The target is the Doc toxin (death on curing protein) from bacteria.

Target sequence: MILVWLPSADVTRYLQLDYIANDNPLAAIEQDIEIENQVDLLLEQPNMGRPGRVVTTRELVIGRTSFIVAYRIKNQRIEILRVLHGSQQWPKNMKAMLEVPKIDLQ

Starting nanobody, numbered sequentially along its chain: QVQLVESGGGMVQPGGSLRLSCAASGFTIRSSIMSWVRRAPGKGPEWVSYISSGTGFTLYADSVKGRFTISRDNAKNTLYLQMNSLKPEDTALYYCARPGQSLGSPGYWGQGTQVTVSS

Predicted complex (target, then binder):
Amino acid sequence: MILVWLPSADVTRYLQLDYIANDNPLAAIEQDIEIENQVDLLLEQPNMGRPGRVVTTRELVIGRTSFIVAYRIKNQRIEILRVLHGSQQWPKNMKAMLEVPKIDLQ
Amino acid sequence: QVQLVESGGGMVQPGGSLRLSCAASGFTIRSSIMSWVRRAPGKGPEWVSYISSGTGFTLYADSVKGRFTISRDNAKNTLYLQMNSLKPEDTALYYCARPGQSLGSPGYWGQGTQVTVSS
Repeated sequence: MILVWLPSADVTRYLQLDYIANDNPLAAIEQDIEIENQVDLLLEQPNMGRPGRVVTTRELVIGRTSFIVAYRIKNQRIEILRVLHGSQQWPKNMKAMLEVPKIDLQ
Repeated sequence: QVQLVESGGGMVQPGGSLRLSCAASGFTIRSSIMSWVRRAPGKGPEWVSYISSGTGFTLYADSVKGRFTISRDNAKNTLYLQMNSLKPEDTALYYCARPGQSLGSPGYWGQGTQVTVSS
């Protein structure tokens, strides 16, 4: 079983960290380490997250943060779909879950 | 087994530049959070720069912002720190690290490479 960060997850992870870092760069780093370490546990326990709000997804609550990581298990892959803040509006379906937000980095 | 090997340090005059390299083996550098940490003589560890896995979100300590650039070459599995406009206070032993539980407690780090900035 392998773990893959999809583009939607990479970009949402970036945006969440960038938002925190504007006020508290060290907090952004500490929370990113929590995301990385806790998501990596899925390699040992793929089903440790709860059944997700979107059909076929699972949700991993990231302890010591307000983040929830949406993922799925597909074709011997753990696919990380999105990094979400627990208070934000949830994606309605898989299409919205996989949507890649635009980053204005030009 | 995980190994991190730093290189590229040396002596340089103030205002000079160096590029540090960190060759990684036993894991894929693109798939890991990586950082640079330094220890000046008689001082504890100070984080310098940070790069997240995936998209490459980066952060810098205020003391090096605008002068240092972290990057990686996934094809060579190597992390870099480009250091420009070096100052005497940048003199330190520089480590690349793969964090464990926090920046101050790396799970893995290399032997370090010495950077000395003096006139």

All structures and binding outcomes here are predictions from modelled complexes, not measurements.

Q: Trial 1 makes L59D/Q101T in the starting binder, the first incumbent. L59 in CDR2 rests against target A21, P25 and I29, while Q101 in CDR3 grazes target I33 and N37. Is the variant expected to keep, gain or lose binding?

A: It is expected to lose a great deal, and no reliable binding pose emerges. A charge is probably costly on the nonpolar patch beneath L59, although the two substitutions are not separated.

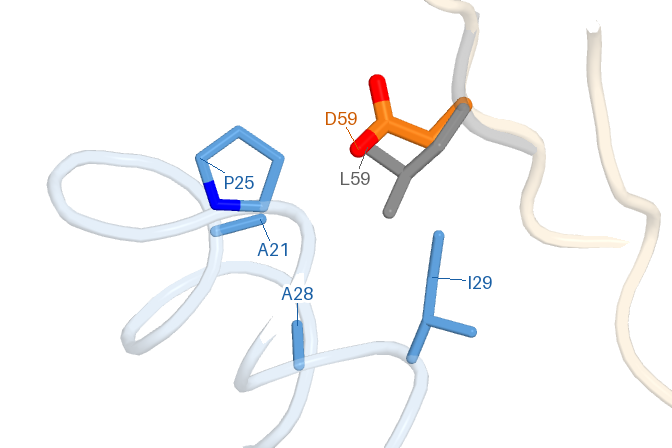
L59D, overlaid on the earlier design's pose near target A21, P25, A28 and I29, with the old side chain gray, the new one orange and target residues blue. In every panel, a dashed line is a polar contact in that particular model; a bond that most other predictions lack is treated as absent in the text.

Q: Trial 2 makes Y50M/S53G in CDR2. Y50 lies against target I29 and D32 and hydrogen-bonds to the latter, while S53 hydrogen-bonds to target R13 and E36. How would the pair change the interaction?

A: It is predicted to weaken it greatly, leaving the binder's placement uncertain. Each substitution removes a hydroxyl from a hydrogen-bonding position, so either could be responsible.

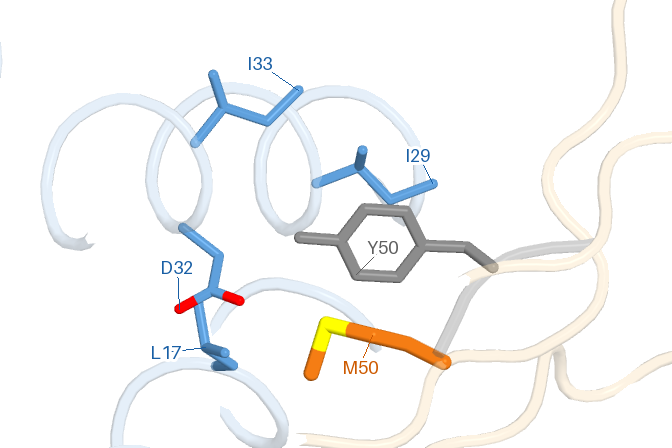
Y50M with target L17, I29, D32 and I33.

Q: Trial 3 makes G54N/T55I in CDR2, where G54 skims target D10 and T55 sits against it. Is this variant predicted to bind more tightly than the incumbent?

A: Yes, modelled binding is tighter, and it becomes the incumbent. N54 contacts and hydrogen-bonds to target D10, while I55 leans on target Y14. An amide beside a carboxylate and a hydrocarbon beside a ring are both plausible gains, but neither can be credited alone.

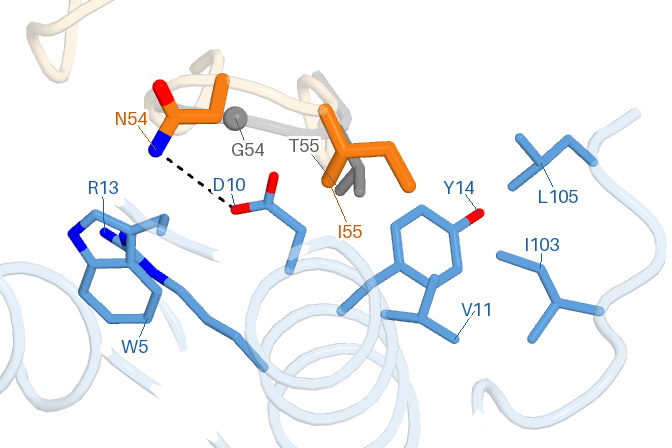
G54N/T55I with target W5, D10, V11, R13, Y14, I103 and L105.

Q: Trial 4 makes Y50M/S102H. Y50 contacts target I29 and D32, with a hydrogen bond to the aspartate, and S102 in CDR3 brushes target I33. What is the effect on affinity?

A: Predicted affinity decreases sharply, with no dependable pose. Both variants containing Y50M fare this way, suggesting that flexible methionine cannot replace the tyrosine's ring and hydroxyl, though it is not tested alone.

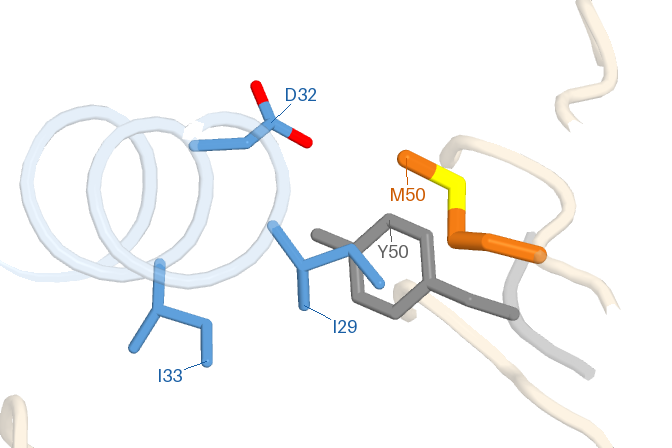
Y50M with target I29, D32 and I33.

Q: Trial 5 makes P99D in CDR3, where the proline presses against target I33. What is the binding outcome?

A: A predicted reduction. D99 keeps only a glancing contact with target I33. Proline's nonpolar ring probably suits that isoleucine better than a carboxylate does, and its rigidity may also help shape the loop.

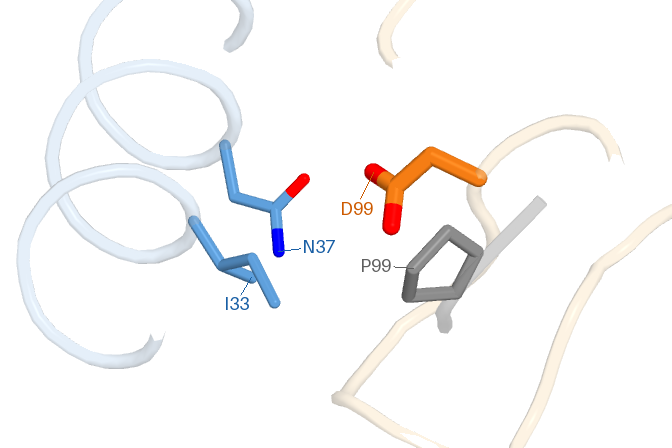
P99D with target I33 and N37.

Q: Trial 6 makes I33K in CDR1. The binder's I33 nestles against target D32, I33 and E36. Should the variant keep, gain or lose binding?

A: It is expected to lose binding. K33 touches target I33, forms a salt bridge with target E36 and hydrogen-bonds to target N37, while binder I55 reaches target R13. However, target D32 loses its packing with binder Y50 and its hydrogen bond with binder S52, and binder N54 loses its bond to target D10. Accommodating the long lysine seems to cost more than the charge pair returns.

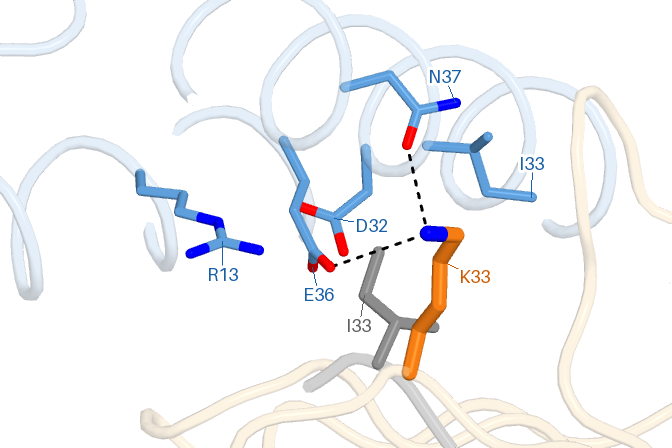
Binder I33K with target R13, D32, I33, E36 and N37.

Q: Trial 7 makes G104F in CDR3, at a glycine with no lasting target contact. How would it change the interaction?

A: It would strengthen the modelled interaction, and G104F joins the incumbent. F104 has no lasting target contact either, although binder N54 now meets target W5. An effect on loop shape is possible, but the contacts do not directly explain the gain.

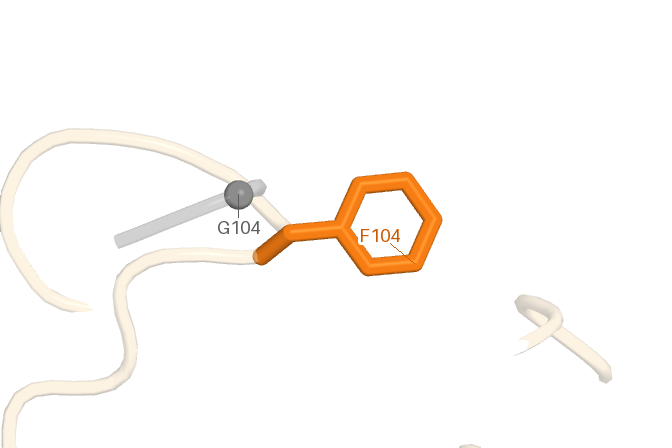
G104F, with no target residue close enough to draw.

Q: Trial 8 makes G100M/P106K in CDR3. The backbone of G100 hydrogen-bonds to target N37, and P106 makes no persistent contact. Is binding expected to be tighter than the incumbent's?

A: No; predicted binding is weaker. M100 keeps the backbone bond, K106 finds no steady partner, and binder N54 leaves target W5. The loop may need glycine's small size or proline's rigidity, and this pair cannot distinguish the two.

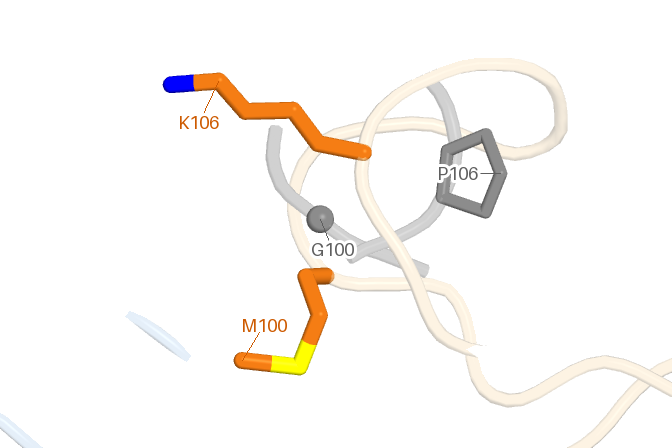
G100M/P106K, with no target residue near enough to show.

Q: Trial 9 makes I33H, replacing the CDR1 isoleucine that lies against target D32, I33 and E36. How does affinity respond?

A: Computed affinity decreases. H33 contacts target I33 and E36 and hydrogen-bonds to the glutamate, and the backbone of binder L103 gains a bond to target E30. Yet binder S52 loses its hydrogen bonds to target R13 and D32, and binder N54 parts from target W5. The ring probably disturbs the neighbouring CDR2 contacts.

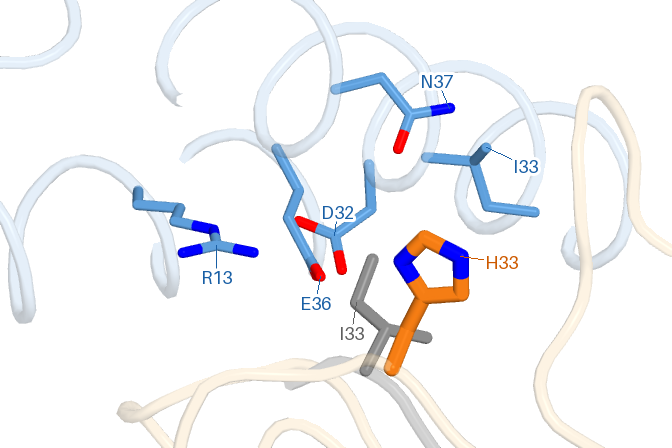
Binder I33H with target R13, D32, I33, E36 and N37.

Q: Trial 10 makes Q101D in CDR3, where glutamine lightly touches target I33 and N37. What is the outcome for binding?

A: No meaningful shift is predicted, and the incumbent stays. D101 only skirts target E30, I33 and N37, so it is probably exposed enough for water to accommodate its charge.

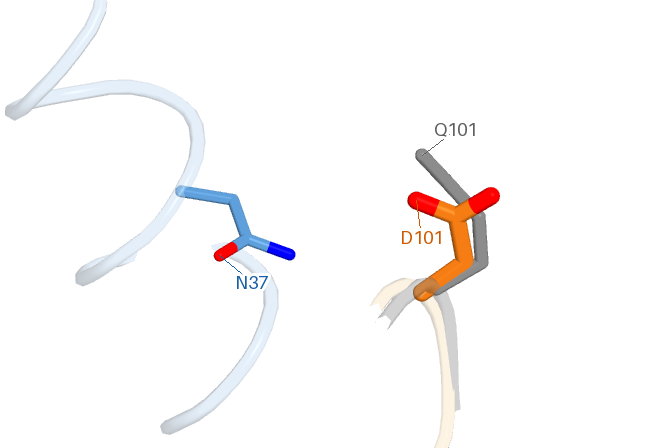
Q101D with target N37.

Q: Trial 11 makes I33F, again at the binder isoleucine that meets target D32, I33 and E36. Is binding likely to be kept, gained or lost?

A: A large loss is predicted. F33 contacts target I33 and E36, and binder W47 picks up target P25. As with histidine, binder S52 loses its bonds to target R13 and D32, and binder N54 loses target W5. Lysine, histidine and phenylalanine differ chemically but all disrupt S52, which suggests a shortage of room.

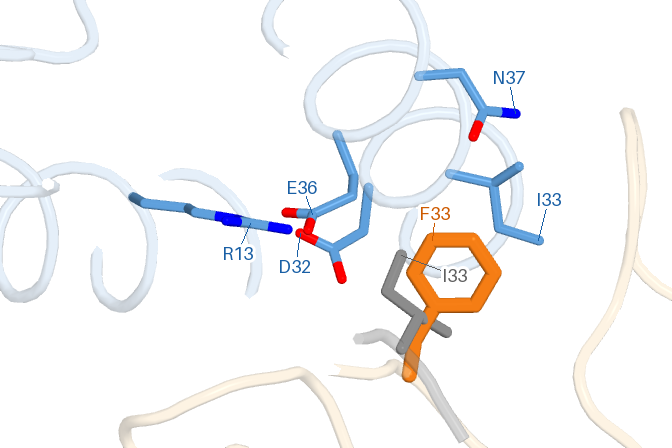
Binder I33F with target R13, D32, I33, E36 and N37.

Q: Trial 12 makes I29V/I33V in CDR1. Binder I29 has no stable target contact, while binder I33 touches target D32, I33 and E36. How would these substitutions alter the interaction?

A: They are predicted to strengthen it, and both enter the incumbent. V29 remains out of steady contact, and V33 rests only on target E36. Elsewhere, binder W47 gains target P25, binder Y50 gains target I33, and the backbone of binder L103 bonds to target E30. A smaller residue at position 33 may let its neighbours settle closer, consistent with the losses from bulkier ones, though I29V could also contribute.

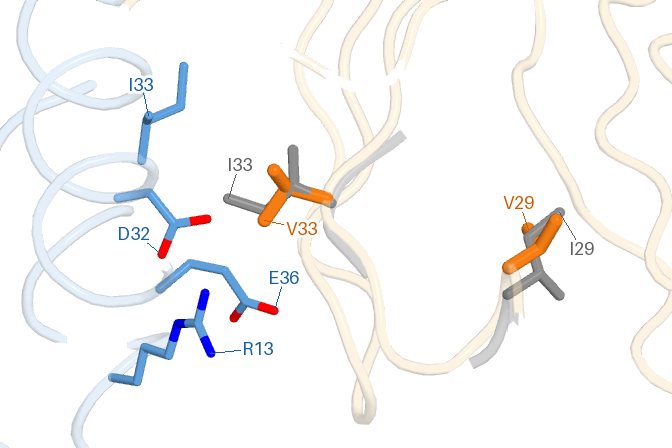
Binder I29V/I33V with target R13, D32, I33 and E36.

Q: Trial 13 makes L103R in CDR3. The leucine lies on target I29, and its backbone hydrogen-bonds to target E30. Does the modelled variant bind more tightly than the incumbent?

A: No; modelled binding is weaker. R103 holds no steady contact, and binder W47 loses target P25. Although acidic target E30 is nearby, the position seems to need a nonpolar side chain covering target I29.

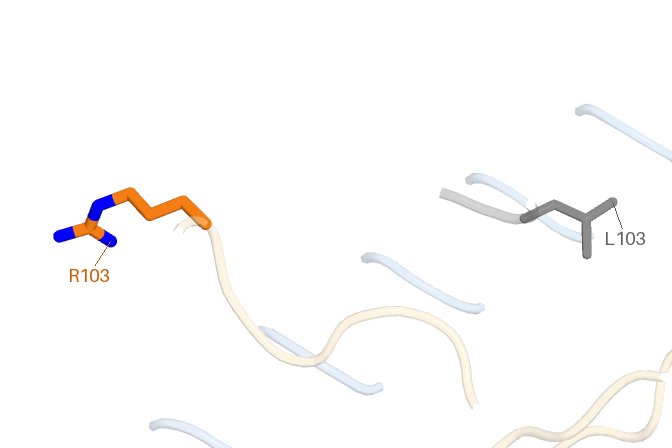
L103R, with the old binder overlaid on the new pose and no target residue close enough to draw.

Q: Trial 14 makes S53Y/L59F in CDR2. S53 hydrogen-bonds to target R13 and E36, and L59 covers target A21, P25 and I29. What happens to affinity?

A: Predicted affinity falls steeply. Y53 lies against target W5 and R13 without the serine's hydrogen bonds, and F59 contacts target A21, A28 and I29. Binder N54 gains packing and a hydrogen bond with target D10, while binder W47 loses target P25. Aromatic packing probably cannot replace the serine's polar bonds, but crowding at position 59 may share the blame.

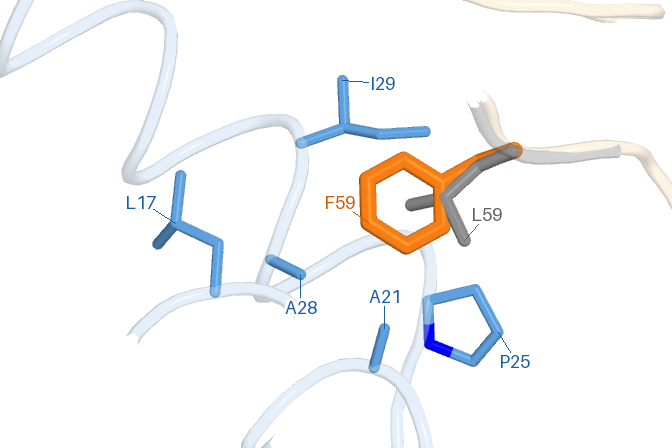
L59F with target L17, A21, P25, A28 and I29.

Q: Trial 15 tries Q101D in the present incumbent, whose glutamine grazes target E30, I33, E34 and N37. What is the binding outcome here?

A: No meaningful shift in predicted binding, so Q101 stays. D101 brushes target I33, E34 and N37. Binder W47 loses target P25 and binder L103 loses its backbone bond to target E30, suggesting that neither contact is decisive.

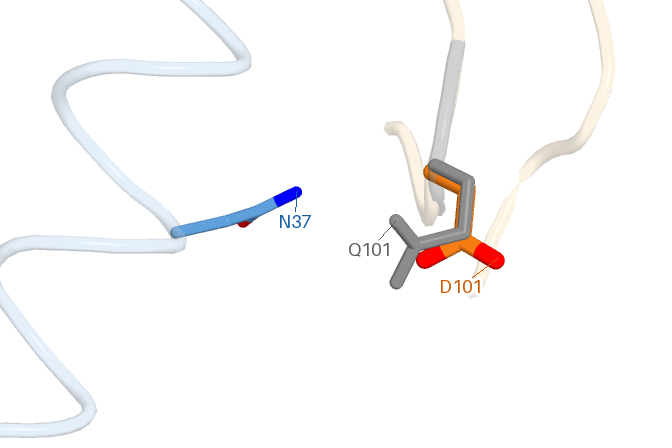
Q101D beside target N37.

Q: Trial 16 makes R30S in CDR1, where the arginine has no sustained target contact. Is the variant expected to keep, gain or lose binding?

A: It is expected to keep it, and the incumbent is unchanged. S30 also lacks a steady partner, so the arginine's length and charge apparently add little to this interface.

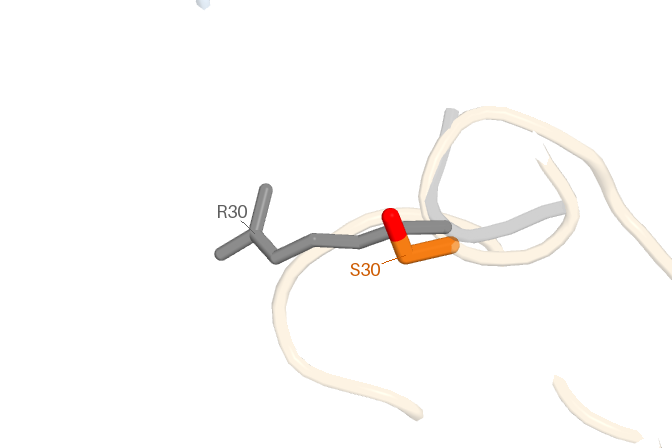
R30S, with no target residue near enough to draw.

Q: Trial 17 makes S53W/P99L. S53 in CDR2 hydrogen-bonds to target R13 and E36, and P99 in CDR3 sits on target I33. How would the interaction change?

A: The computed interaction would weaken greatly. W53 rests against target W5 and R13 but lacks the serine's bonds, while L99 still meets target I33. Binder N54 gains a hydrogen bond to target D10, but binder Y50 loses target I33 and binder S52 loses its bond to target R13. A large ring at position 53 again seems to disrupt the polar network, although neither aromatic substitution there is tested alone.

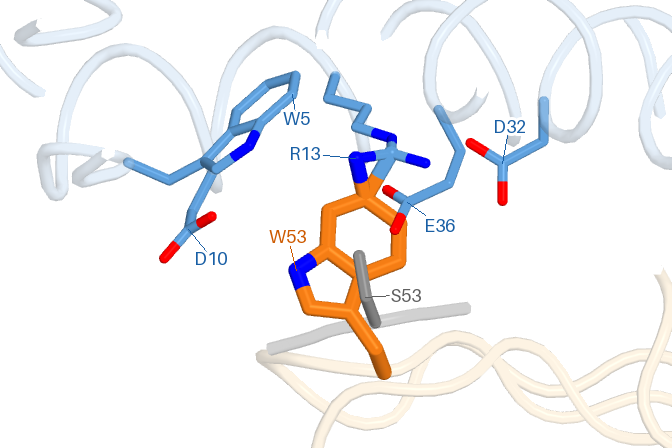
S53W with target W5, D10, R13, D32 and E36.

Q: Trial 18 makes G100M/Q101D in CDR3. G100 bonds through its backbone to target N37, and Q101 skims target E30, I33, E34 and N37. Is the variant predicted to bind more tightly than the incumbent?

A: No; it is predicted to bind more weakly. M100 retains the backbone bond, and D101 grazes target E30 and I33. Because Q101D alone is neutral in this incumbent, G100M is the likely cause, in agreement with trial 8. The contacts do not show why, but glycine's backbone freedom may matter.

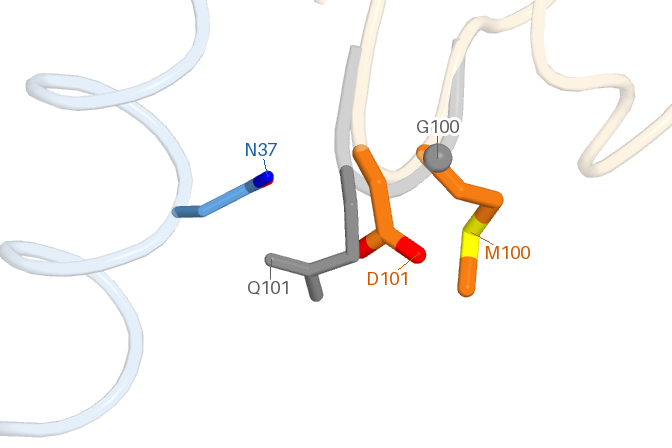
G100M/Q101D with target N37.

Q: Trial 19 makes Y50F in CDR2. The tyrosine now lies against target I29, D32 and I33 and hydrogen-bonds to the aspartate. What is the effect on affinity?

A: Predicted affinity decreases. F50 still contacts target I29 and D32 but loses the hydrogen bond and target I33. A new bond from binder N54 to target D10 and a contact from binder I55 to target V11 do not compensate. Only the hydroxyl is removed, so its bond to target D32 is probably valuable.

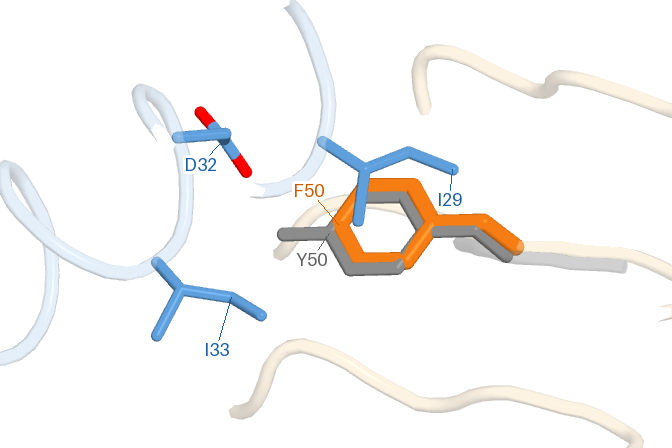
Y50F with target I29, D32 and I33.

The best design overall comes from trial 12 and carries I29V/I33V/G54N/T55I/G104F. It is predicted to bind far better than the starting nanobody, with moderate confidence in the modelled interface.

Final sequence: QVQLVESGGGMVQPGGSLRLSCAASGFTVRSSVMSWVRRAPGKGPEWVSYISSNIGFTLYADSVKGRFTISRDNAKNTLYLQMNSLKPEDTALYYCARPGQSLFSPGYWGQGTQVTVSS

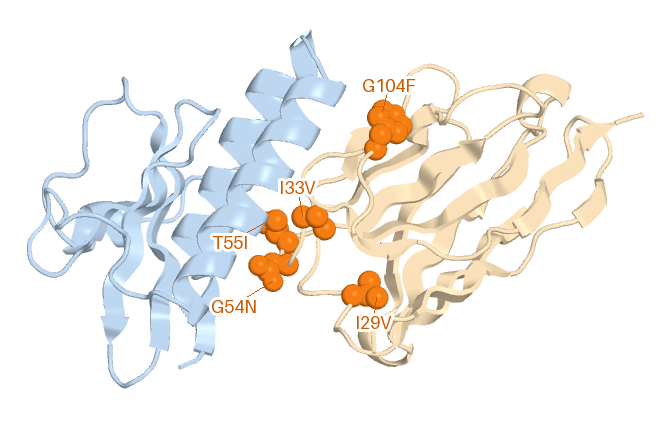
The whole final complex, with the target pale blue, the binder pale orange and the side chains that differ from the start as orange spheres.

The predictions favor a binder that meets this target's helices with nonpolar packing beside a closely fitted polar network. On the nonpolar side, the binder's framework W47 covers target P25, L26 and I29, and binder L59 and L103 also converge on target I29. Binder F57 lies along target Y14, L17 and D18, and binder P99 meets target I33. The polar network favors tyrosine at binder position 50, bonding to target D32, and small hydroxyl side chains at 52 and 53, which between them bond to target R13, D32 and E36.

Binder position 33 does best with a compact nonpolar residue such as valine, and position 100, whose backbone bonds to target N37, with glycine. Binder N54 and I55 are favored as a pair, although their contacts shift: in the final model I55 rests on target D10 and N54 has no steady partner. Binder F104 appears to help indirectly, while R30S and Q101D make little difference.

The predictions argue against bulk at binder position 33, charge at 99 or 103, and removal of the hydroxyl at 50. Less directly, paired substitutions warn against aromatic rings at 53 and charge at 59. A new salt bridge or hydrogen bond is unlikely to pay if making room for it breaks the existing CDR2 network.